The target is a phage head-tail adapter protein from Lactobacillaceae.

Target sequence: MKTTYKRPTTSSGDLRTPIAFYRMTENEGIEPGEMLTEPLFECLSQAYAPSNKDNAILETHGVKRGVTVKIRDTRGGFFPKNNDGAVIDDYRYQNVHGENIVWNVVDVRPDFEDDRFIVVVLGESE

Starting antibody Fv, numbered sequentially along each chain: VH: QITLKESGPTLVKPTQTLTLTCTVSGFSLKKNIFHWIRQPPGKALEWLGVIFRAGRKSYNAAFMSRLTITKDNSKNQVVLTMNNMDPVDTATYYCARDNSDTFTIAYWGQGTLVTVSS VL: DIQMTQSPSSLSASVGDRVTITCKASQDIDDFLAWYQQKPGKAPKLLIYDADSLETGVPDRFSGSGYGTDFTFTISSLQPEDIATYFCQQYFSFRATFGQGTKLEIK

A model of the two together, with the target as the first chain:
């Protein structure tokens, strides 16, 4: 919950992770996964391991590897859609060549404990 | 000591391409996030774009058609290229780096004034 | 993009005065707001991040507050060396935007 959020000077649990969202164009002969030059939205997120619920959602979509992110609800601005692309700017989310992994948005829901946030479940395509 | 220094031409003619180089020292270029920001004389700061750790870029929409940011880890350089310069692009150009813990723009170069005129 | 509207555009005050500058965002940016000081001919210097956190080495007469869309920057007791232009900047989006600045002068 984030009613009067303050970044603690010593809390490691509040580390922030840059994320960018992209529209993945499939209808015009553009190859899947081709990176767009302009993202739809960029913000700070909290990235963490998928919950049991999130893993069940990922399994339903045939996805083995996922990450869950929490971002601020823009309240009428940008809202991620299923199959949007996402890139997380953190070394832990890079491939063996040092390139950022392009994730797919698999599910988007409100954060039931703090309604100022939304939760985005991301899955990696094989 | 963390330093960033902008270099390049101080005078450019209209329609020419501007190339500015930001040379960094005291930290790893590869592990950090860099911005280019400009300030027309007497006016507000304008964010131009950012280059992330792995080379992903994001540009201000007003400039994206003529703006390129690249980096060369082996030379410790971040490069701004801006095509089709116009007198309204006259400004002091800054390169800057994020604080890795807060993701705020904490470390600024001294800036370089670029004048665009015939 | 997220618009940042800063007021006033200029301000005159005496040494020892309390100075207040405001910044309003066009959308909820939580506390992802920074304040900068820029002296003539110099690059901006970060003073405040996360709306109310003081950057290392910044005197404690500088402070910030706010959340959501409305933010305040305060100098509790103005000093002669505080002559500068002050800017707010949002980083809720990495497509940073800045307020137009407040020019602060000593009477």
């Amino acid at each position: 919950m984030k009613t009067t959020y303050k970044r603690p000077t010593t809390s490691s649990g509040d580390l922030r992770t840059p994320i960018a969202f992209y529209r993945m164009t499939e209808n015009e002969g553009i190859e899947p996964g081709e990176m767009l030059t302009e993202p739809l939205f960029e913000c700070l997120s909290q990235a963490y391991a998928p919950s049991n619920k999130d893993n069940a959602i990922l399994e339903t979509h045939g996805v083995k590897r996922g990450v869950t992110v929490k971002i601020r609800d823009t309240r009428g601005g940008f809202f991620p859609k299923n199959n949007d692309g996402a890139v997380i700017d953190d070394y832990r989310y890079q491939n063996v060549h040092g390139e950022n992994i392009v994730w797919n948005v698999v599910d988007v829901r409100p954060d039931f404990e703090d309604d100022r946030f939304i939760v985005v479940v991301l899955g990696e395509s094989e | 000591q963390i330093t960033l220094k902008e270099s390049g031409p101080t005078l450019v003619k209209p329609t020419q391409t501007l190339t500015l180089t930001c040379t960094v020292s005291g930290f790893s270029l590869k592990k950090n996030i860099f911005h280019w920001i400009r300030q027309p004389p007497g006016k507000a700061l304008e964010w131009l774009g950012v280059i992330f750790r792995a080379g992903r870029k994001s540009y201000n929409a007003a400039f994206m058609s003529r703006l390129t940011i690249t980096k060369d880890n082996s030379k410790n350089q971040v490069v701004l290229t801006m095509n089709n310069m116009d007198p309204v692009d006259t400004a002091t150009y800054y390169c800057a780096r994020d604080n890795s813990d807060t993701f705020t723009i904490a470390y600024w170069g001294q800036g370089t004034l670029v004048t665009v005129s015939s | 993009d997220i618009q940042m509207t800063q007021s006033p555009s200029s301000l005159s005050a005496s040494v020892g005065d309390r100075v207040t500058i405001t910044c309003k965002a066009s959308q909820d940016i939580d506390d992802f707001l920074a304040w900068y000081q820029q002296k003539p001919g110099k690059a901006p210097k970060l003073l405040i991040y996360d709306a109310d956190s003081l950057e290392t080495g910044v005197p404690d007469r500088f402070s910030g507050s706010g959340y959501g869309t409305d933010f305040t920057f305060t100098i509790s007791s103005l000093q002669p060396e505080d002559i500068a232009t002050y800017f707010c900047q949002q980083y809720f989006s990495f497509r940073a935007t800045f307020g137009q600045g407040t020019k602060l002068e000593i009477k």

All structures and binding outcomes described here are computed predictions, not measurements.

The first step swaps K to R at heavy position 57, in CDR-H2. The starting design has no reliable placement on the target, so the lysine has no identifiable partners. The variant ranks about level and is set aside. Exchanging one positive side chain for another leaves the placement unresolved.

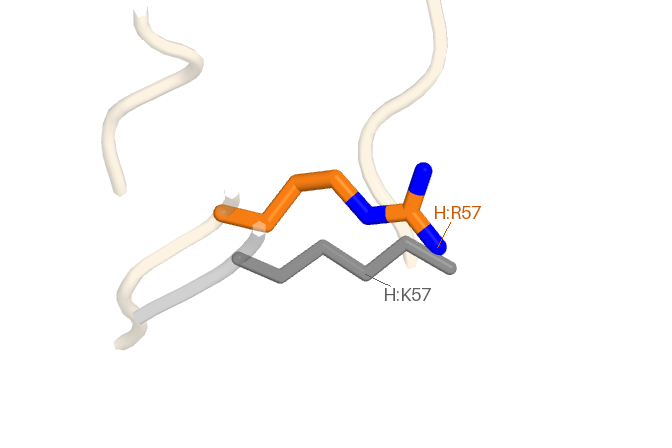
Heavy K to R at position 57, with the old side chain gray and the new one orange; target residues, blue in close-ups, are too distant to appear here. Each close-up shows one of several predicted models, with close polar atoms joined by dashes; the text follows the consensus of the predictions, so the two can differ.

The next step combines R to T at heavy position 56, in CDR-H2, with F to Y at light position 94, in CDR-L3. Neither old residue has defined contacts. The pair scores below the start and is dropped. With still no dependable pose, there is no structural explanation.

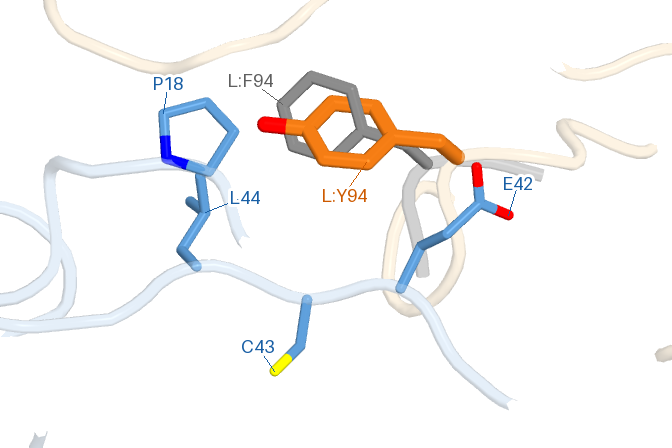
Light F to Y at position 94, with target P18, E42, C43 and L44.

Also in CDR-L3 comes S to N at light position 93, where the serine has no assignable partner. This ranks higher and becomes the working design. A pose now emerges, with the asparagine just grazing target E42 and C43. So faint a contact hardly explains the gain, which may instead reflect the loop's shape.

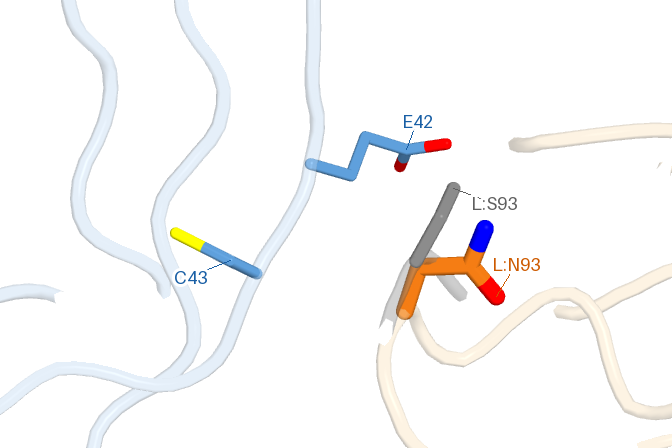
Light S to N at position 93, with target E42 and C43.

The neighbouring swap, F to M at light position 94, replaces a ring that rests against target P18 and L44. The result ranks far lower, and the phenylalanine stays. The pose becomes uncertain again, suggesting that this particular working design relies on the ring to settle it.

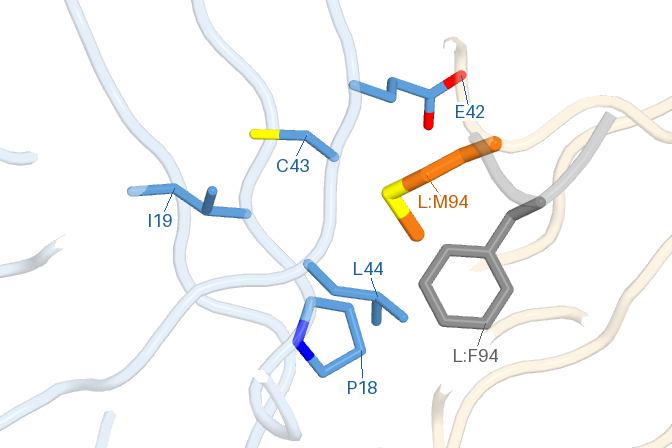
Light F to M at position 94, with target P18, I19, E42, C43 and L44.

Two tyrosines enter next: F to Y at heavy position 52, in CDR-H2, and D to Y at light position 50, in CDR-L2. The phenylalanine lies against target D89, while the aspartate forms a salt bridge with target R16. The variant scores above the working design, and both swaps are carried forward.

Heavy Y52 keeps the contact with target D89, reaches P18 and hydrogen bonds to E42. Light Y50 trades the salt bridge for a place against target S12 and G13, small helical residues that leave room for a broad ring. Elsewhere, the backbone of heavy A54 gains a hydrogen bond to target N100, and heavy R56 settles onto target A20 and V87. Wider coverage plausibly helps, though this step cannot divide the credit.

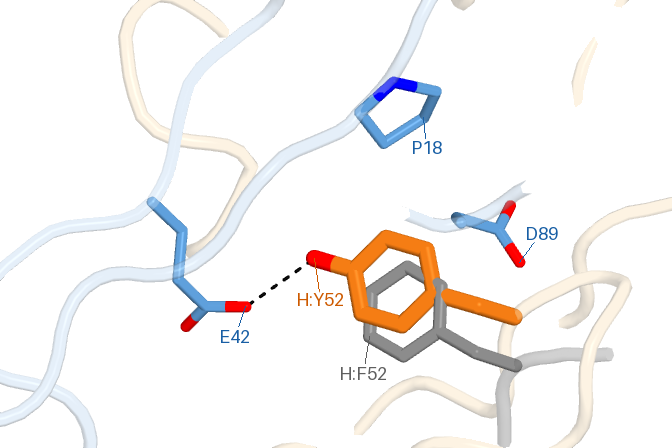
Heavy F to Y at position 52, with target P18, E42 and D89.

The following step pairs Y to F at heavy position 52 with F to E at heavy position 103, in CDR-H3. The first removes the hydroxyl bonded to target E42, and the second replaces a ring lying across target R16, P18 and L44. This combination ranks far lower and is discarded. No reliable pose remains, perhaps because a carboxylate is costly to bury against proline and leucine.

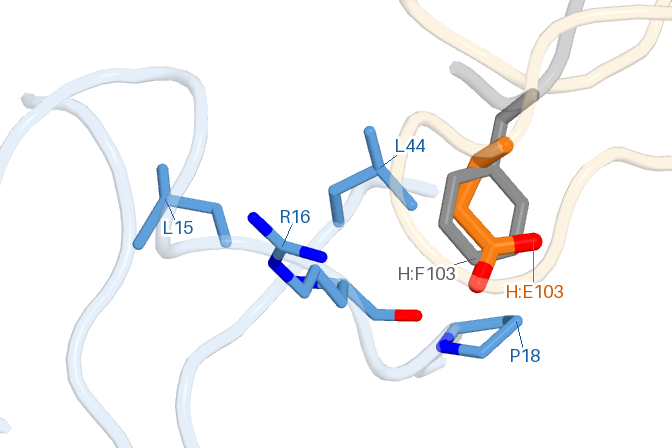
Heavy F to E at position 103, with target L15, R16, P18 and L44.

Next, S to Y at heavy position 58, in CDR-H2, accompanies D to K at heavy position 101, in CDR-H3. The serine hydrogen bonds to target E42, and the aspartate holds target R16 through a salt bridge and a backbone hydrogen bond. The pair ranks lower and is not kept.

Heavy Y58 still bonds to target E42 and also meets P18, but heavy K101 finds no lasting partner. The pose shifts, bringing in target D90 and Y91 while breaking the hydrogen bonds from heavy Y52 to target E42 and from heavy R53 to the target D89 backbone. Either the added bulk or a positive charge facing arginine could be responsible.

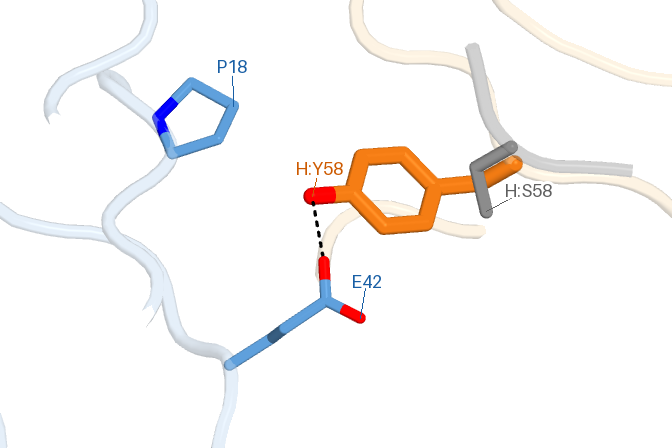
Heavy S to Y at position 58, with target P18 and E42 and the old binder overlaid on the new pose.

On the light chain, D to N at position 30, in CDR-L1, is tried with Y to D at position 50. The old aspartate pairs with target R72, and the tyrosine covers target S12 and G13. The variant falls far below the working design, which stands. Light N30 still leans on target R72 but cannot form a salt bridge, and light D50 makes no stable contact. The heavy chain loses contacts too, including the bridge from its D101 to target R16, so the disturbance appears to spread.

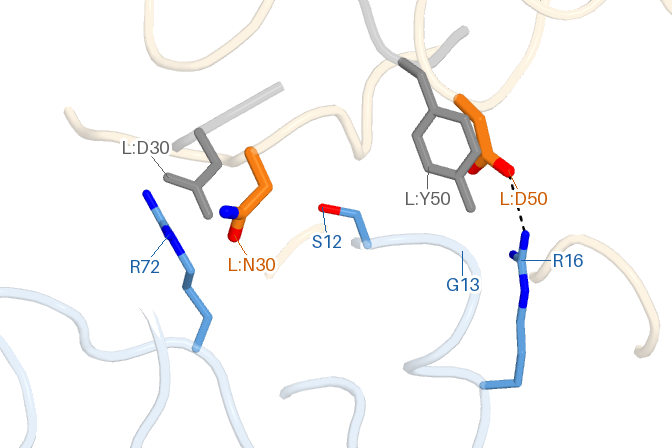
Light D to N at position 30 and Y to D at position 50, with target S12, G13, R16 and R72.

Another step makes S to L at heavy position 58 and F to A at heavy position 103, replacing a hydrogen bond partner of target E42 and the ring over target R16, P18 and L44. It scores far below the working design and is dropped. The leucine touches target E42 without bonding, and the alanine no longer reaches target P18. Heavy I33 and light Y91 pick up target P18 and L44 respectively, but contacts with target A20, E38 and N100 disappear. The gains apparently cannot make up for losing both ring and hydroxyl.

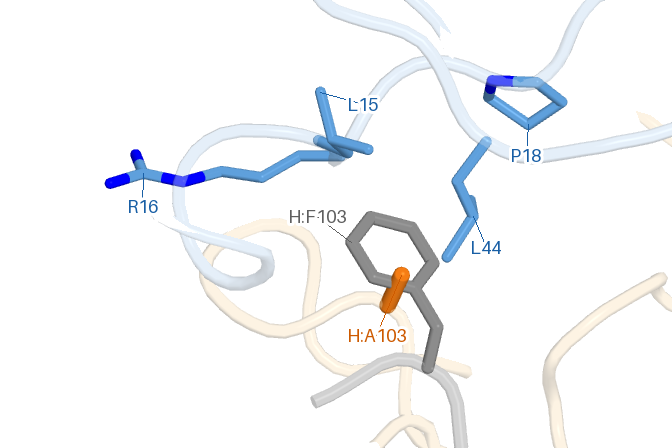
Heavy F to A at position 103, with target L15, R16, P18 and L44.

A single swap, S to Y at heavy position 100, enlarges a CDR-H3 residue that only brushes target R16. It ranks far lower, so the serine remains. The antibody loses its defined placement, possibly because the loop has no room for a ring here.

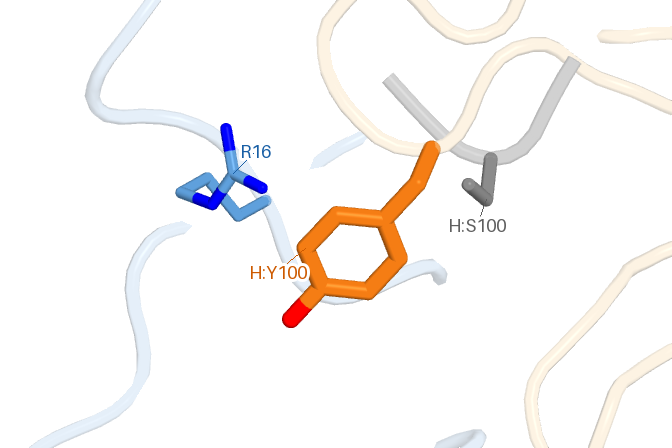
Heavy S to Y at position 100, with target R16.

Y to F at heavy position 52 is then tried alone, at the tyrosine that contacts target P18, E42 and D89. The ranking is essentially unchanged, and the working design keeps its tyrosine. Phenylalanine preserves the contacts with target P18 and D89, although the E42 hydrogen bond goes, as does one between heavy R56 and target Y22. The hydroxyl thus seems dispensable. By inference, light Y50 drives the earlier gain from two tyrosines, and heavy E103 causes the drop in its paired step.

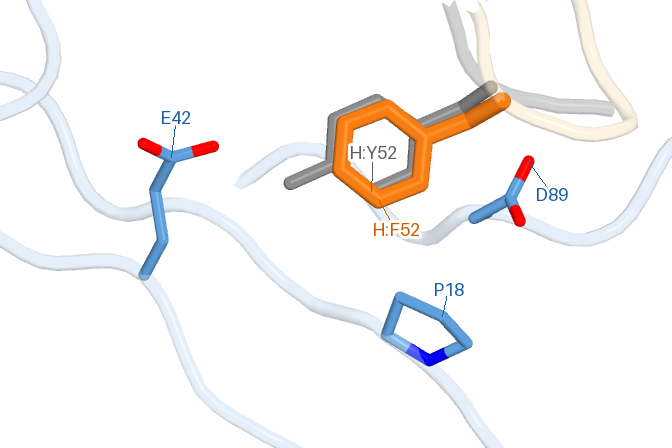
Heavy Y to F at position 52, with target P18, E42 and D89.

D to T at heavy position 101 and Y to L at light position 50 together alter the acid paired with target R16 and the ring over target S12 and G13. The design ranks lower, and neither swap is retained. Threonine only skims target R16, and leucine reaches S12 but not G13. A new salt bridge from light D28 to target R75 seems insufficient compensation.

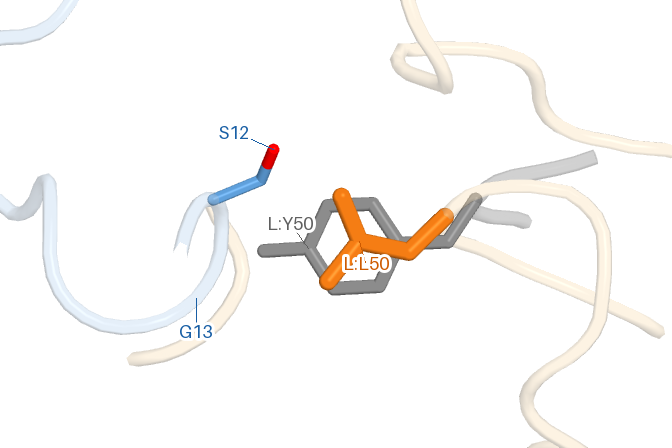
Light Y to L at position 50, with target S12 and G13.

In CDR-L3, F to M at light position 92 comes with R to S at light position 95. The phenylalanine sits against target F41, R72 and T74, and the arginine forms a salt bridge with target E42. Ranking far lower, this variant is left behind. Its pose is unresolved, which may reflect loss of the ring, the charge or both.

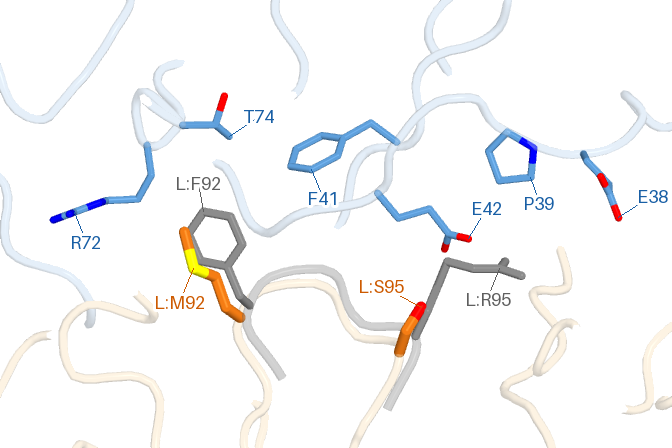
Light F to M at position 92 and R to S at position 95, with target F41, E42, R72 and T74 among the residues drawn.

F to M at light position 94 returns, now alongside heavy Y52 and light Y50, with the phenylalanine touching target P18, C43 and L44. This time it scores above the working design and is adopted. Methionine keeps those partners and adds target E42, while heavy R56 loses its hydrogen bond to target Y22. A flexible side chain may fit this strand better once other contacts secure the pose, which would explain the opposite outcomes of the same swap.

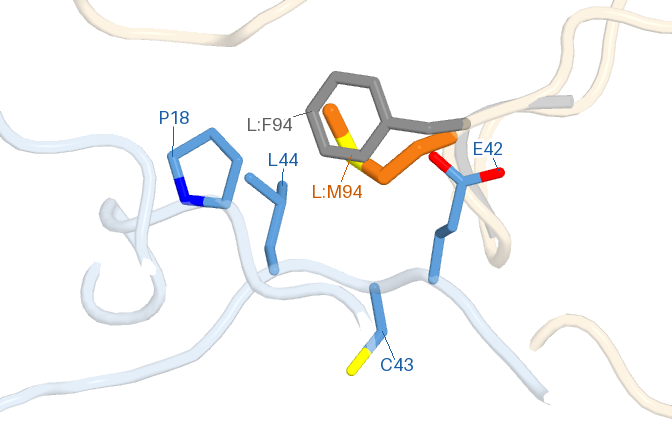
Light F to M at position 94, with target P18, E42, C43 and L44.

The best design overall carries heavy Y52 with light Y50, N93 and M94. It ranks far above the start, and its interface is predicted with moderate confidence.

Final sequence: VH: QITLKESGPTLVKPTQTLTLTCTVSGFSLKKNIFHWIRQPPGKALEWLGVIYRAGRKSYNAAFMSRLTITKDNSKNQVVLTMNNMDPVDTATYYCARDNSDTFTIAYWGQGTLVTVSS VL: DIQMTQSPSSLSASVGDRVTITCKASQDIDDFLAWYQQKPGKAPKLLIYYADSLETGVPDRFSGSGYGTDFTFTISSLQPEDIATYFCQQYFNMRATFGQGTKLEIK

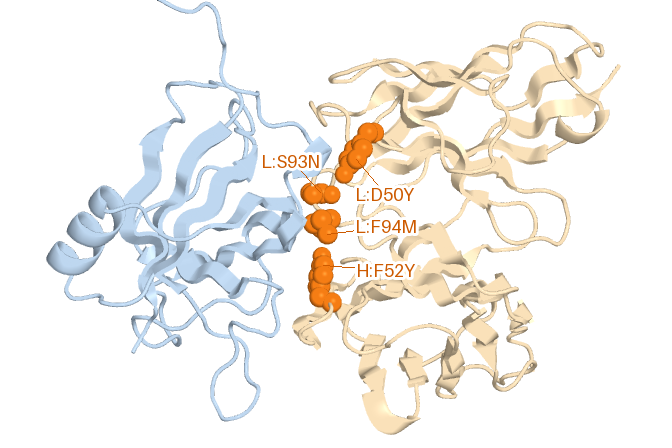
The final complex, with the target pale blue, the binder pale orange and side chains that differ from the start as orange spheres.

The predictions favor a binder that covers target P18 and L44 with sizeable nonpolar side chains: phenylalanine at heavy 103 and, once the tyrosines are in place, methionine at light 94. They favor tyrosine at light 50 over target S12 and G13, while either phenylalanine or tyrosine serves at heavy 52. Light F92 extends the aromatic coverage to target F41, R72 and T74.

Around this core, the preferred design matches charges: heavy D101 with target R16, light D28 and D30 with the target R72 and R75 patch, heavy R53 with target D89, and heavy R56 and light R95 with target E42, which also accepts a hydrogen bond from heavy S58. Support for these comes from modelled contacts and paired swaps, so their individual worth is uncertain. The predictions argue against removing or reversing such charges, placing an acidic or tiny residue at heavy 103, and introducing a bulky ring at heavy 100.